User: What is the target, and where does the binder sit?

Expert: The target is a DUF1737 domain-containing protein from Gibbsiella quercinecans, possibly just one domain of it. The site spans a helix, strands and neighboring loops, with a largely nonpolar center and charged edges.

User: Here is the target: MKAYRYITGPDDAEFCQRITKLLNNGWEIAGPATLTFDTERKRVICGQPITKEISSLEYTDDVDLNAI

And the starting minibinder, which meets it through helices 1 and 3: SNEESEREMRRIIEATKRLADSTLSLQIQALRKKGIDVDDPEFRRLMREFEQAKAEAEDEEELKRLIAAHNAVAALLARKLAEHQ

The two are predicted to dock like this:
């Protein structure tokens, strides 16, 4: 089973730290990191798509069905 | 005020440079970990354009160019990943 997340964050170092933590927890890059400038609010937002393969063993042993 | 707006724009640009460097570094590291060679003439050209846009960014219009240059590199890296899979 493959899970998908699109992680967004402001233009700070904590965004990349969050992505790194997810990559260390079995998540993988699934597409381009994209920067967008919001001209009205004068801020930059980054988005990073990631995926994780969840095996049937992982699903059975430790998965809280309400947390998936 | 004009001074406050200029200080805020400079802050945004410098933060964007750091974010852009970090996101590209993470994407490149992820590809290399999978054994994908990212180094080819197209990658080198887009990276040079990104570095130039980063060095030149001092106002909002140049910030938009920096963002576009970053996104072009990121798109190339995503293509390389998709072709590997």
């Amino acid at each position: 089973m493959k899970a998908y997340r699109y992680i967004t964050g402001p233009d700070d170092a904590e965004f990349c730290q969050r992505i790194t933590k997810l990559l260390n927890n079995g998540w993988e890059i699934a597409g381009p990191a994209t920067l967008t400038f919001d001209t009205e609010r004068k801020r930059v937002i980054c988005g990073q798509p990631i995926t994780k393969e969840i095996s049937s063993l992982e699903y059975t042993d430790d998965v809280d069905l309400n947390a998936i | 005020s004009n001074e406050e707006s200029e200080r805020e724009m400079r802050r945004i640009i410098e933060a964007t440079k750091r974010l852009a460097d970090s996101t590209l570094s993470l994407q490149i590291q992820a590809l290399r970990k999978k054994g994908i060679d990212v180094d080819d003439p197209e990658f080198r050209r887009l990276m040079r354009e990104f570095e130039q846009a980063k060095a030149e960014a001092e106002d909002e219009e140049e910030l938009k160019r920096l963002i576009a240059a970053h996104n072009a590199v990121a798109a190339l890296l995503a293509r390389k990943l998709a072709e590997h899979q």

Expert: Every structure and binding outcome here is computed, not measured. Each variant is compared with the parent, the best design so far.

User: Do A15F, L19Y and L26I in the binder affect binding? A15 grazes target D11, L19 lies against target D11 and L35, and L26 against target C16 and I19.

Expert: They seem to: predicted binding weakens. Binder F15 finds no steady partner, Y19 shifts from target L35 toward D12 and A13, and I26 loses target I19. Lost nonpolar packing may be responsible.

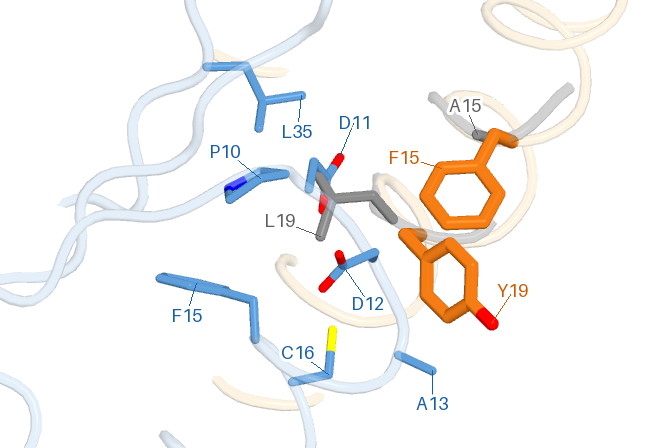
L19Y and A15F near target D11, D12 and L35, with old side chains gray, new ones orange and target residues blue. Dashes in these pictures mark polar contacts in a single prediction; some don't hold up in repeat predictions, and the text doesn't count them.

User: How do I12R, L19F and K64M alter the interaction? I12 touches target K42, L19 target D11 and L35, and K64 target F37.

Expert: The predicted interaction is greatly diminished, with no reliable placement of the binder. Arginine might repel target K42, but the substitutions cannot be separated.

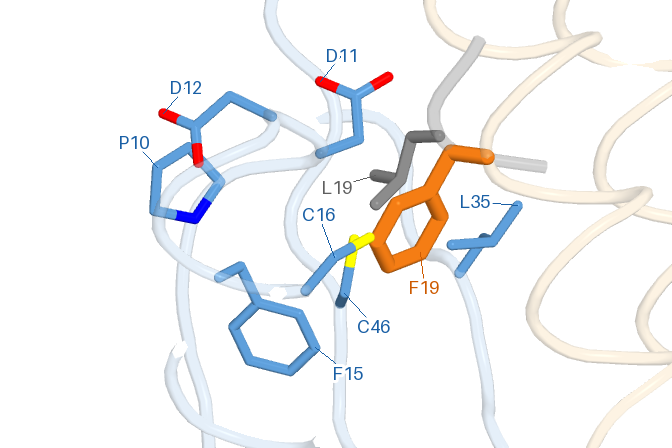
L19F near target D11, C16 and L35.

User: Do L19V, N71L and L81E improve on the parent? L19 meets target D11 and L35, N71 hydrogen-bonds to the target L35 backbone, and L81 touches target I29.

Expert: No, predicted binding declines. V19 contacts target D11, D12, C16 and C46, while L71 and E81 lack steady partners. Leucine's side chain cannot hydrogen-bond and glutamate suits isoleucine poorly, so either could contribute.

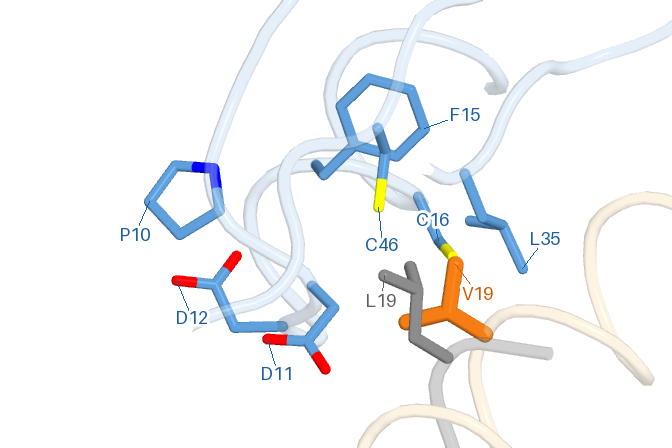
L19V near target D11, D12, C16 and C46.

User: Does K64L help or harm? K64 rests on target F37.

Expert: Neither, really, in the prediction. Leucine also rests on the ring, suggesting that this contact needs no charge.

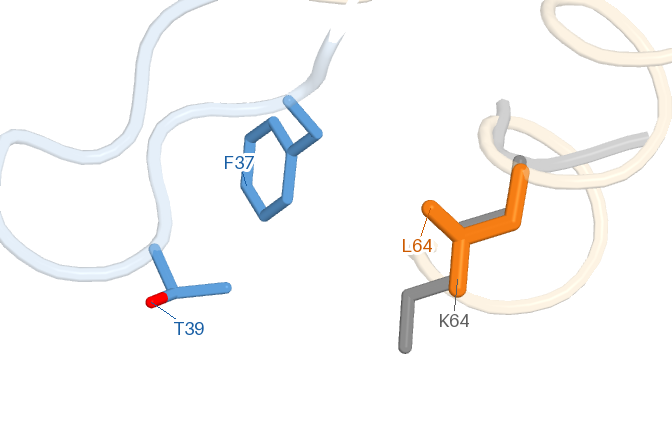
K64L beside target F37 and T39.

User: Would A78I leave binding unaffected? A78 sits against target G31 and P32.

Expert: Yes, predicted binding is essentially unaffected. Isoleucine touches the same residues, so its bulk apparently adds little.

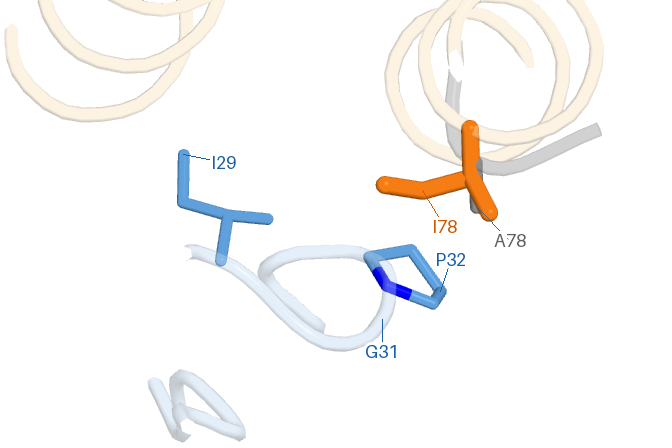
A78I beside target G31 and P32.

User: Do I12V, E60L and A78E affect binding? I12 touches target K42, E60 touches target F37 and salt-bridges to K42, and A78 meets target G31 and P32.

Expert: They seem to: predicted binding weakens sharply, leaving no dependable arrangement. Removing the salt bridge and placing charge beside proline are both plausible causes.

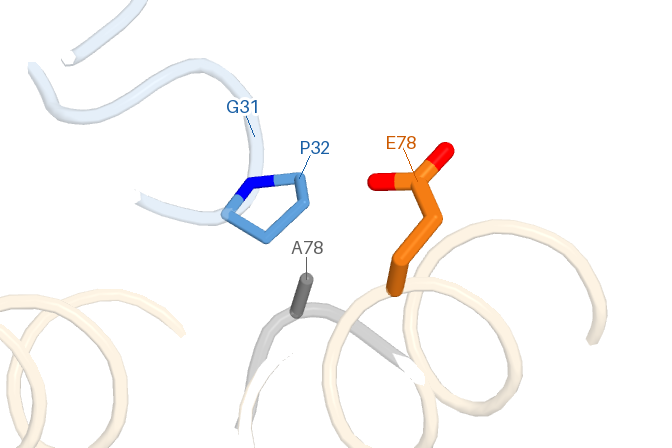
A78E beside target G31 and P32.

User: How do K17R, S25G and L26H alter the interaction? K17 and S25 have no steady partners, while L26 touches target C16 and I19.

Expert: The predicted interaction is enhanced, and this variant becomes the parent. R17 and G25 remain unengaged. H26 lies against target I19 and L23 and hydrogen-bonds to target T20, while binder T16 gains a backbone hydrogen bond to target D11. Histidine's flat, polar ring may suit this helix, though its effect is not isolated.

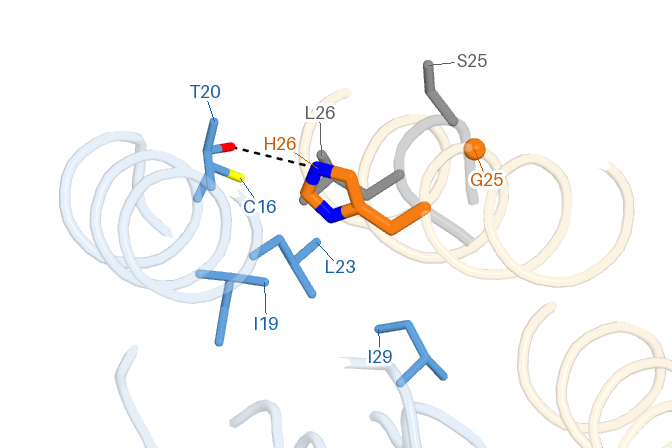
L26H and S25G near target I19, T20 and L23.

User: Do A20K, E60M and L63I improve on this parent? A20 grazes target L35, E60 meets target F37 and K42, and L63 target F37 and V44.

Expert: No, predicted binding declines steeply, with no credible complex. The salt bridge is again removed, but lysine near target L35 or altered branching at binder position 63 could also matter.

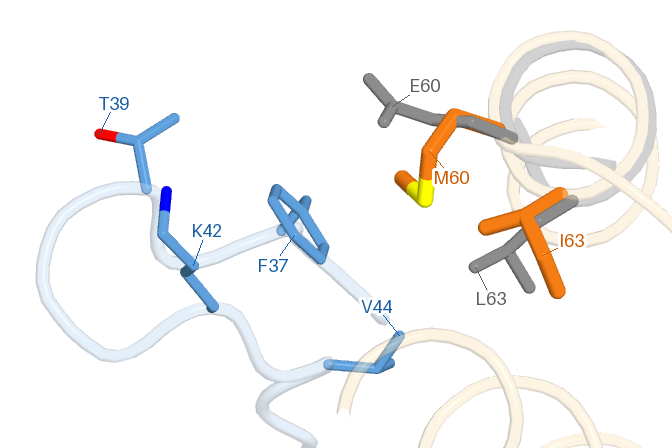
E60M and L63I near target F37, K42 and V44.

User: Do Q27N, E60K and A74Y help or harm? Q27 hydrogen-bonds to the target A33 backbone and, like A74, touches target P32. E60 pairs with target K42.

Expert: They harm predicted binding severely, and the binder's position becomes uncertain. Asparagine may fall short, lysine may repel target K42, and tyrosine may crowd the proline.

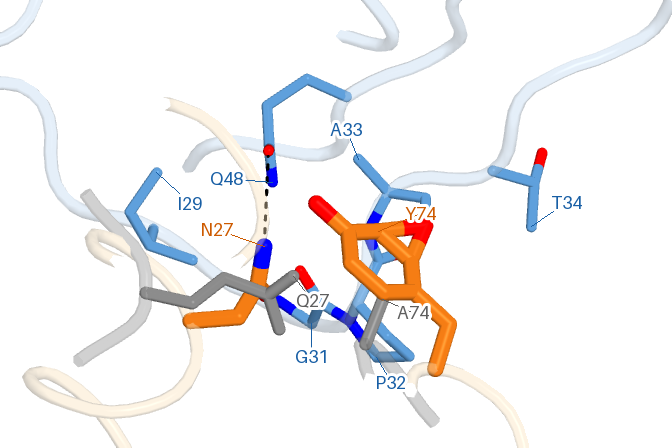
Q27N and A74Y near target P32 and A33.

User: Would K34M leave binding unaffected? K34 salt-bridges to target E28.

Expert: No, predicted binding drops greatly, with no trustworthy placement. Methionine has similar length but no charge, suggesting that this charge pair is important.

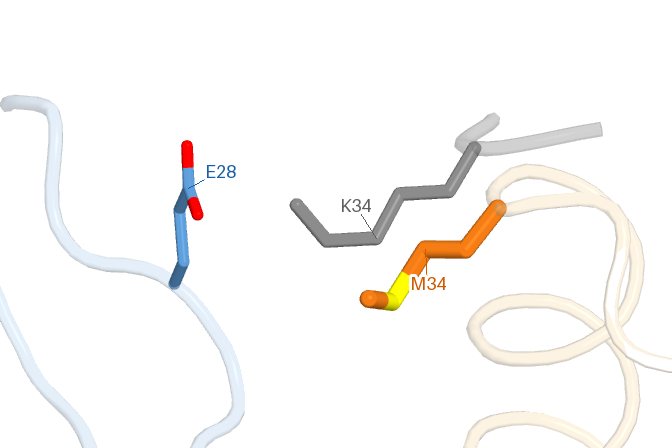
K34M beside target E28.

User: Does S22G affect binding? S22 only brushes target C16.

Expert: It seems to: predicted binding improves, making this the parent. G22 still brushes target C16, while binder H26 gains contact with that cysteine and L81 with target I29. Binder T16 loses its backbone hydrogen bond. Removing the side chain may let the helices settle together.

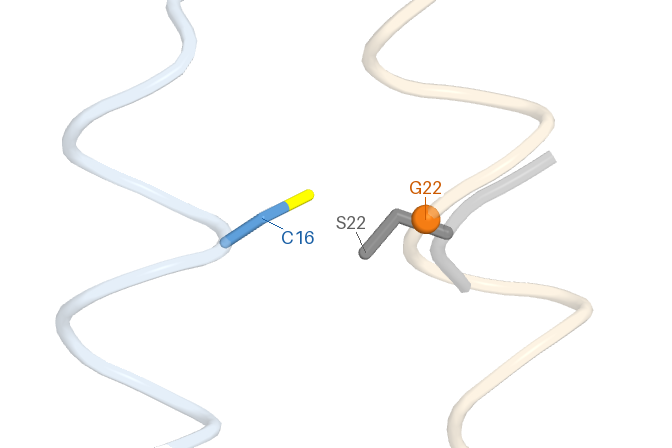
S22G beside target C16.

User: How does T16F alter the interaction? T16 lightly touches target D11, L35 and V44.

Expert: The predicted interaction is greatly diminished. F16 presses on target L35 and V44, but binder L63 loses V44, K64 loses F37 and A15 loses D11. The ring may displace its neighbors.

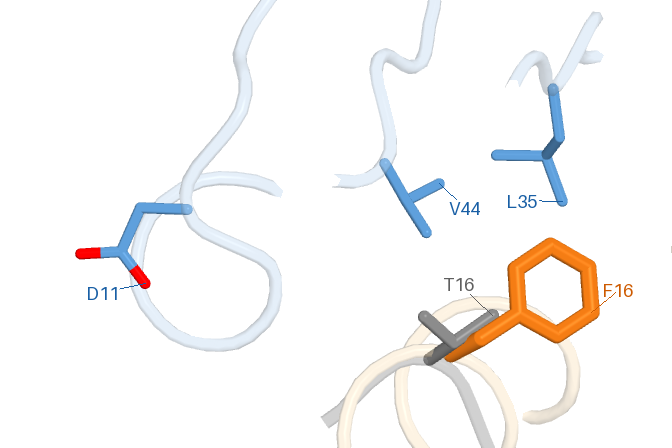
T16F near target D11, L35 and V44.

User: Does A78R improve on the parent? A78 lies against target G31 and P32.

Expert: No, predicted binding declines sharply. Arginine keeps only P32, and binder H26 loses target C16 and I19. Since isoleucine is tolerated, charge or length may be what shifts the binder.

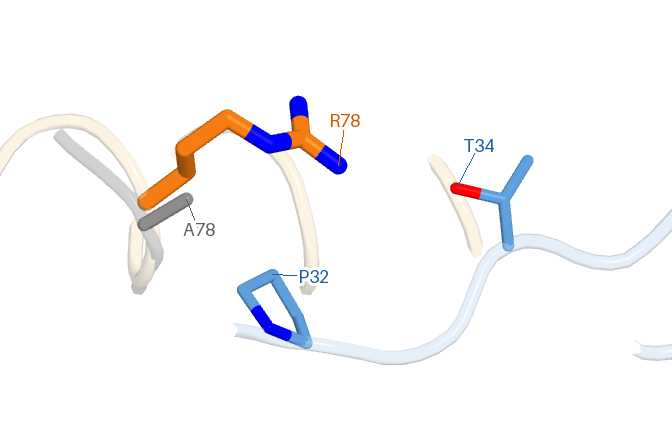
A78R near target P32 and T34, with the old binder laid onto the new pose.

User: Do L19V, K64R and L81F help or harm? L19 touches target D11, F15, L35 and C46, K64 target F37, and L81 target I29.

Expert: Neither, really, as modelled, so the parent stays. V19 meets target D11, D12, C16 and C46, R64 keeps F37, and F81 only skims I29. Valine's tolerance here hints that the earlier decline involves N71L or L81E, though the parents differ.

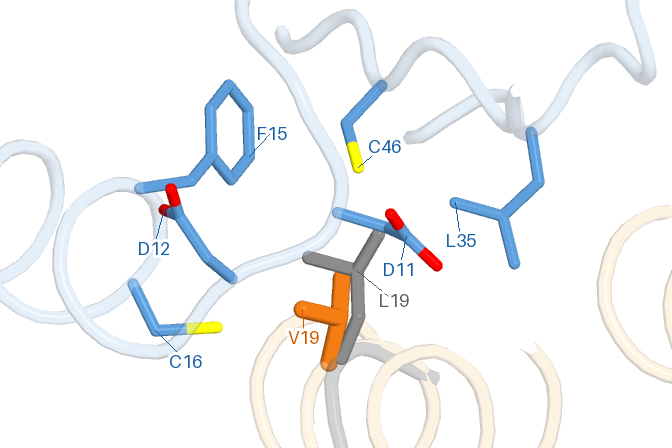
L19V near target D11, D12, C16 and C46.

User: Would N71W leave binding unaffected? N71 touches target T34 and hydrogen-bonds to the target L35 backbone.

Expert: No, predicted binding drops. Tryptophan lies against target P32 instead, and that hydrogen bond disappears, as does the one from binder Q27 to target A33. A small amide probably fits this exposed backbone better.

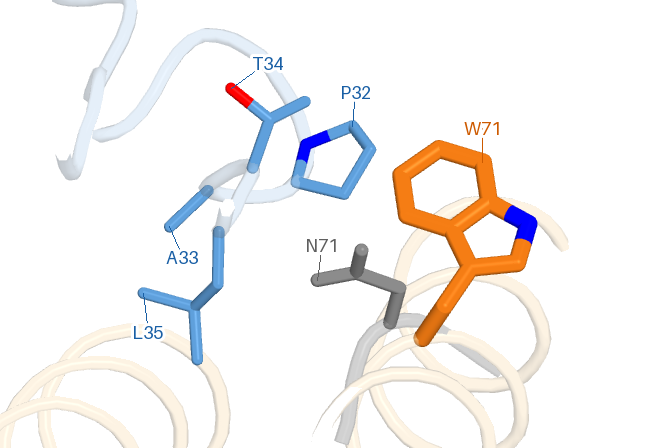
N71W near target P32, T34 and L35.

User: Does L19T affect binding? L19 contacts target D11, F15, L35 and C46.

Expert: It seems to: predicted binding improves, and the substitution is kept. T19 touches target C16 and hydrogen-bonds to target D11, and binder T16 regains its backbone hydrogen bond to D11. Valine has a similar shape but brings no gain alongside other substitutions, so the hydroxyl is the likely advantage.

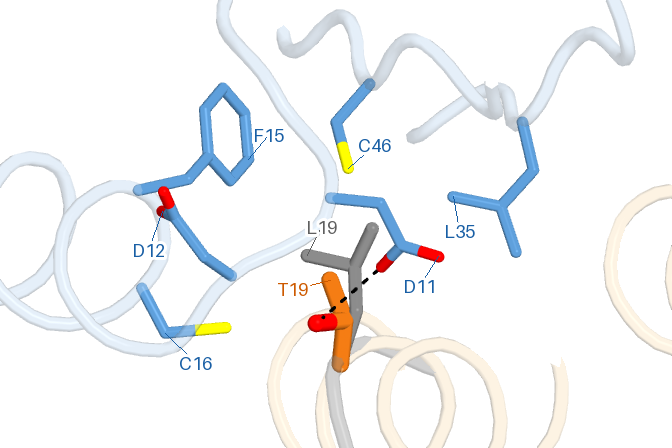
L19T near target D11 and C16.

User: Which design is best overall?

Expert: The one carrying K17R, L19T, S22G, S25G and L26H, which has a confidently modelled interface and is predicted to bind far better than the start: SNEESEREMRRIIEATRRTADGTLGHQIQALRKKGIDVDDPEFRRLMREFEQAKAEAEDEEELKRLIAAHNAVAALLARKLAEHQ

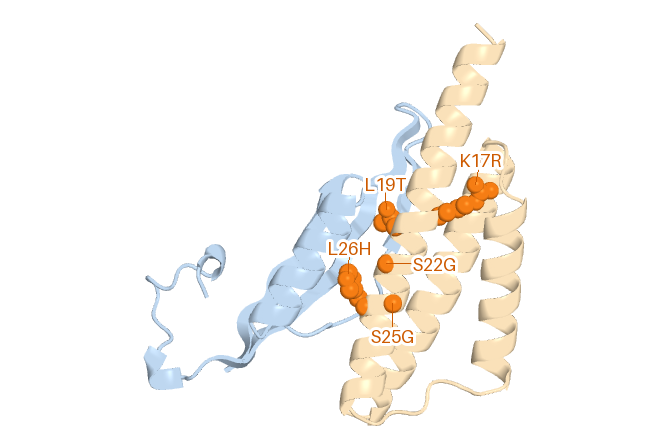
The final complex, with the target pale blue, the binder pale orange and side chains differing from the start as orange spheres.

User: What does this target want from a binder?

Expert: The predictions favor a nonpolar center held by polar contacts. Binder L63, I67 and H70 cover target A33, L35, F37 and V44, while A74, A78 and L81 follow the loop from target I29 to P32. Binder amides Q27 and N71 hydrogen-bond to the target backbone. At the edges, binder K34 pairs with target E28 and E60 with target K42, though E60 is never changed alone.

On helix 1, they favor threonines at 16 and 19 facing target D11, glycine at 22 and probably histidine at 26 facing target T20. Binder position 64 tolerates leucine and apparently arginine. They disfavor removing the salt bridges, bulky rings at binder positions 16 and 71, and arginine at 78.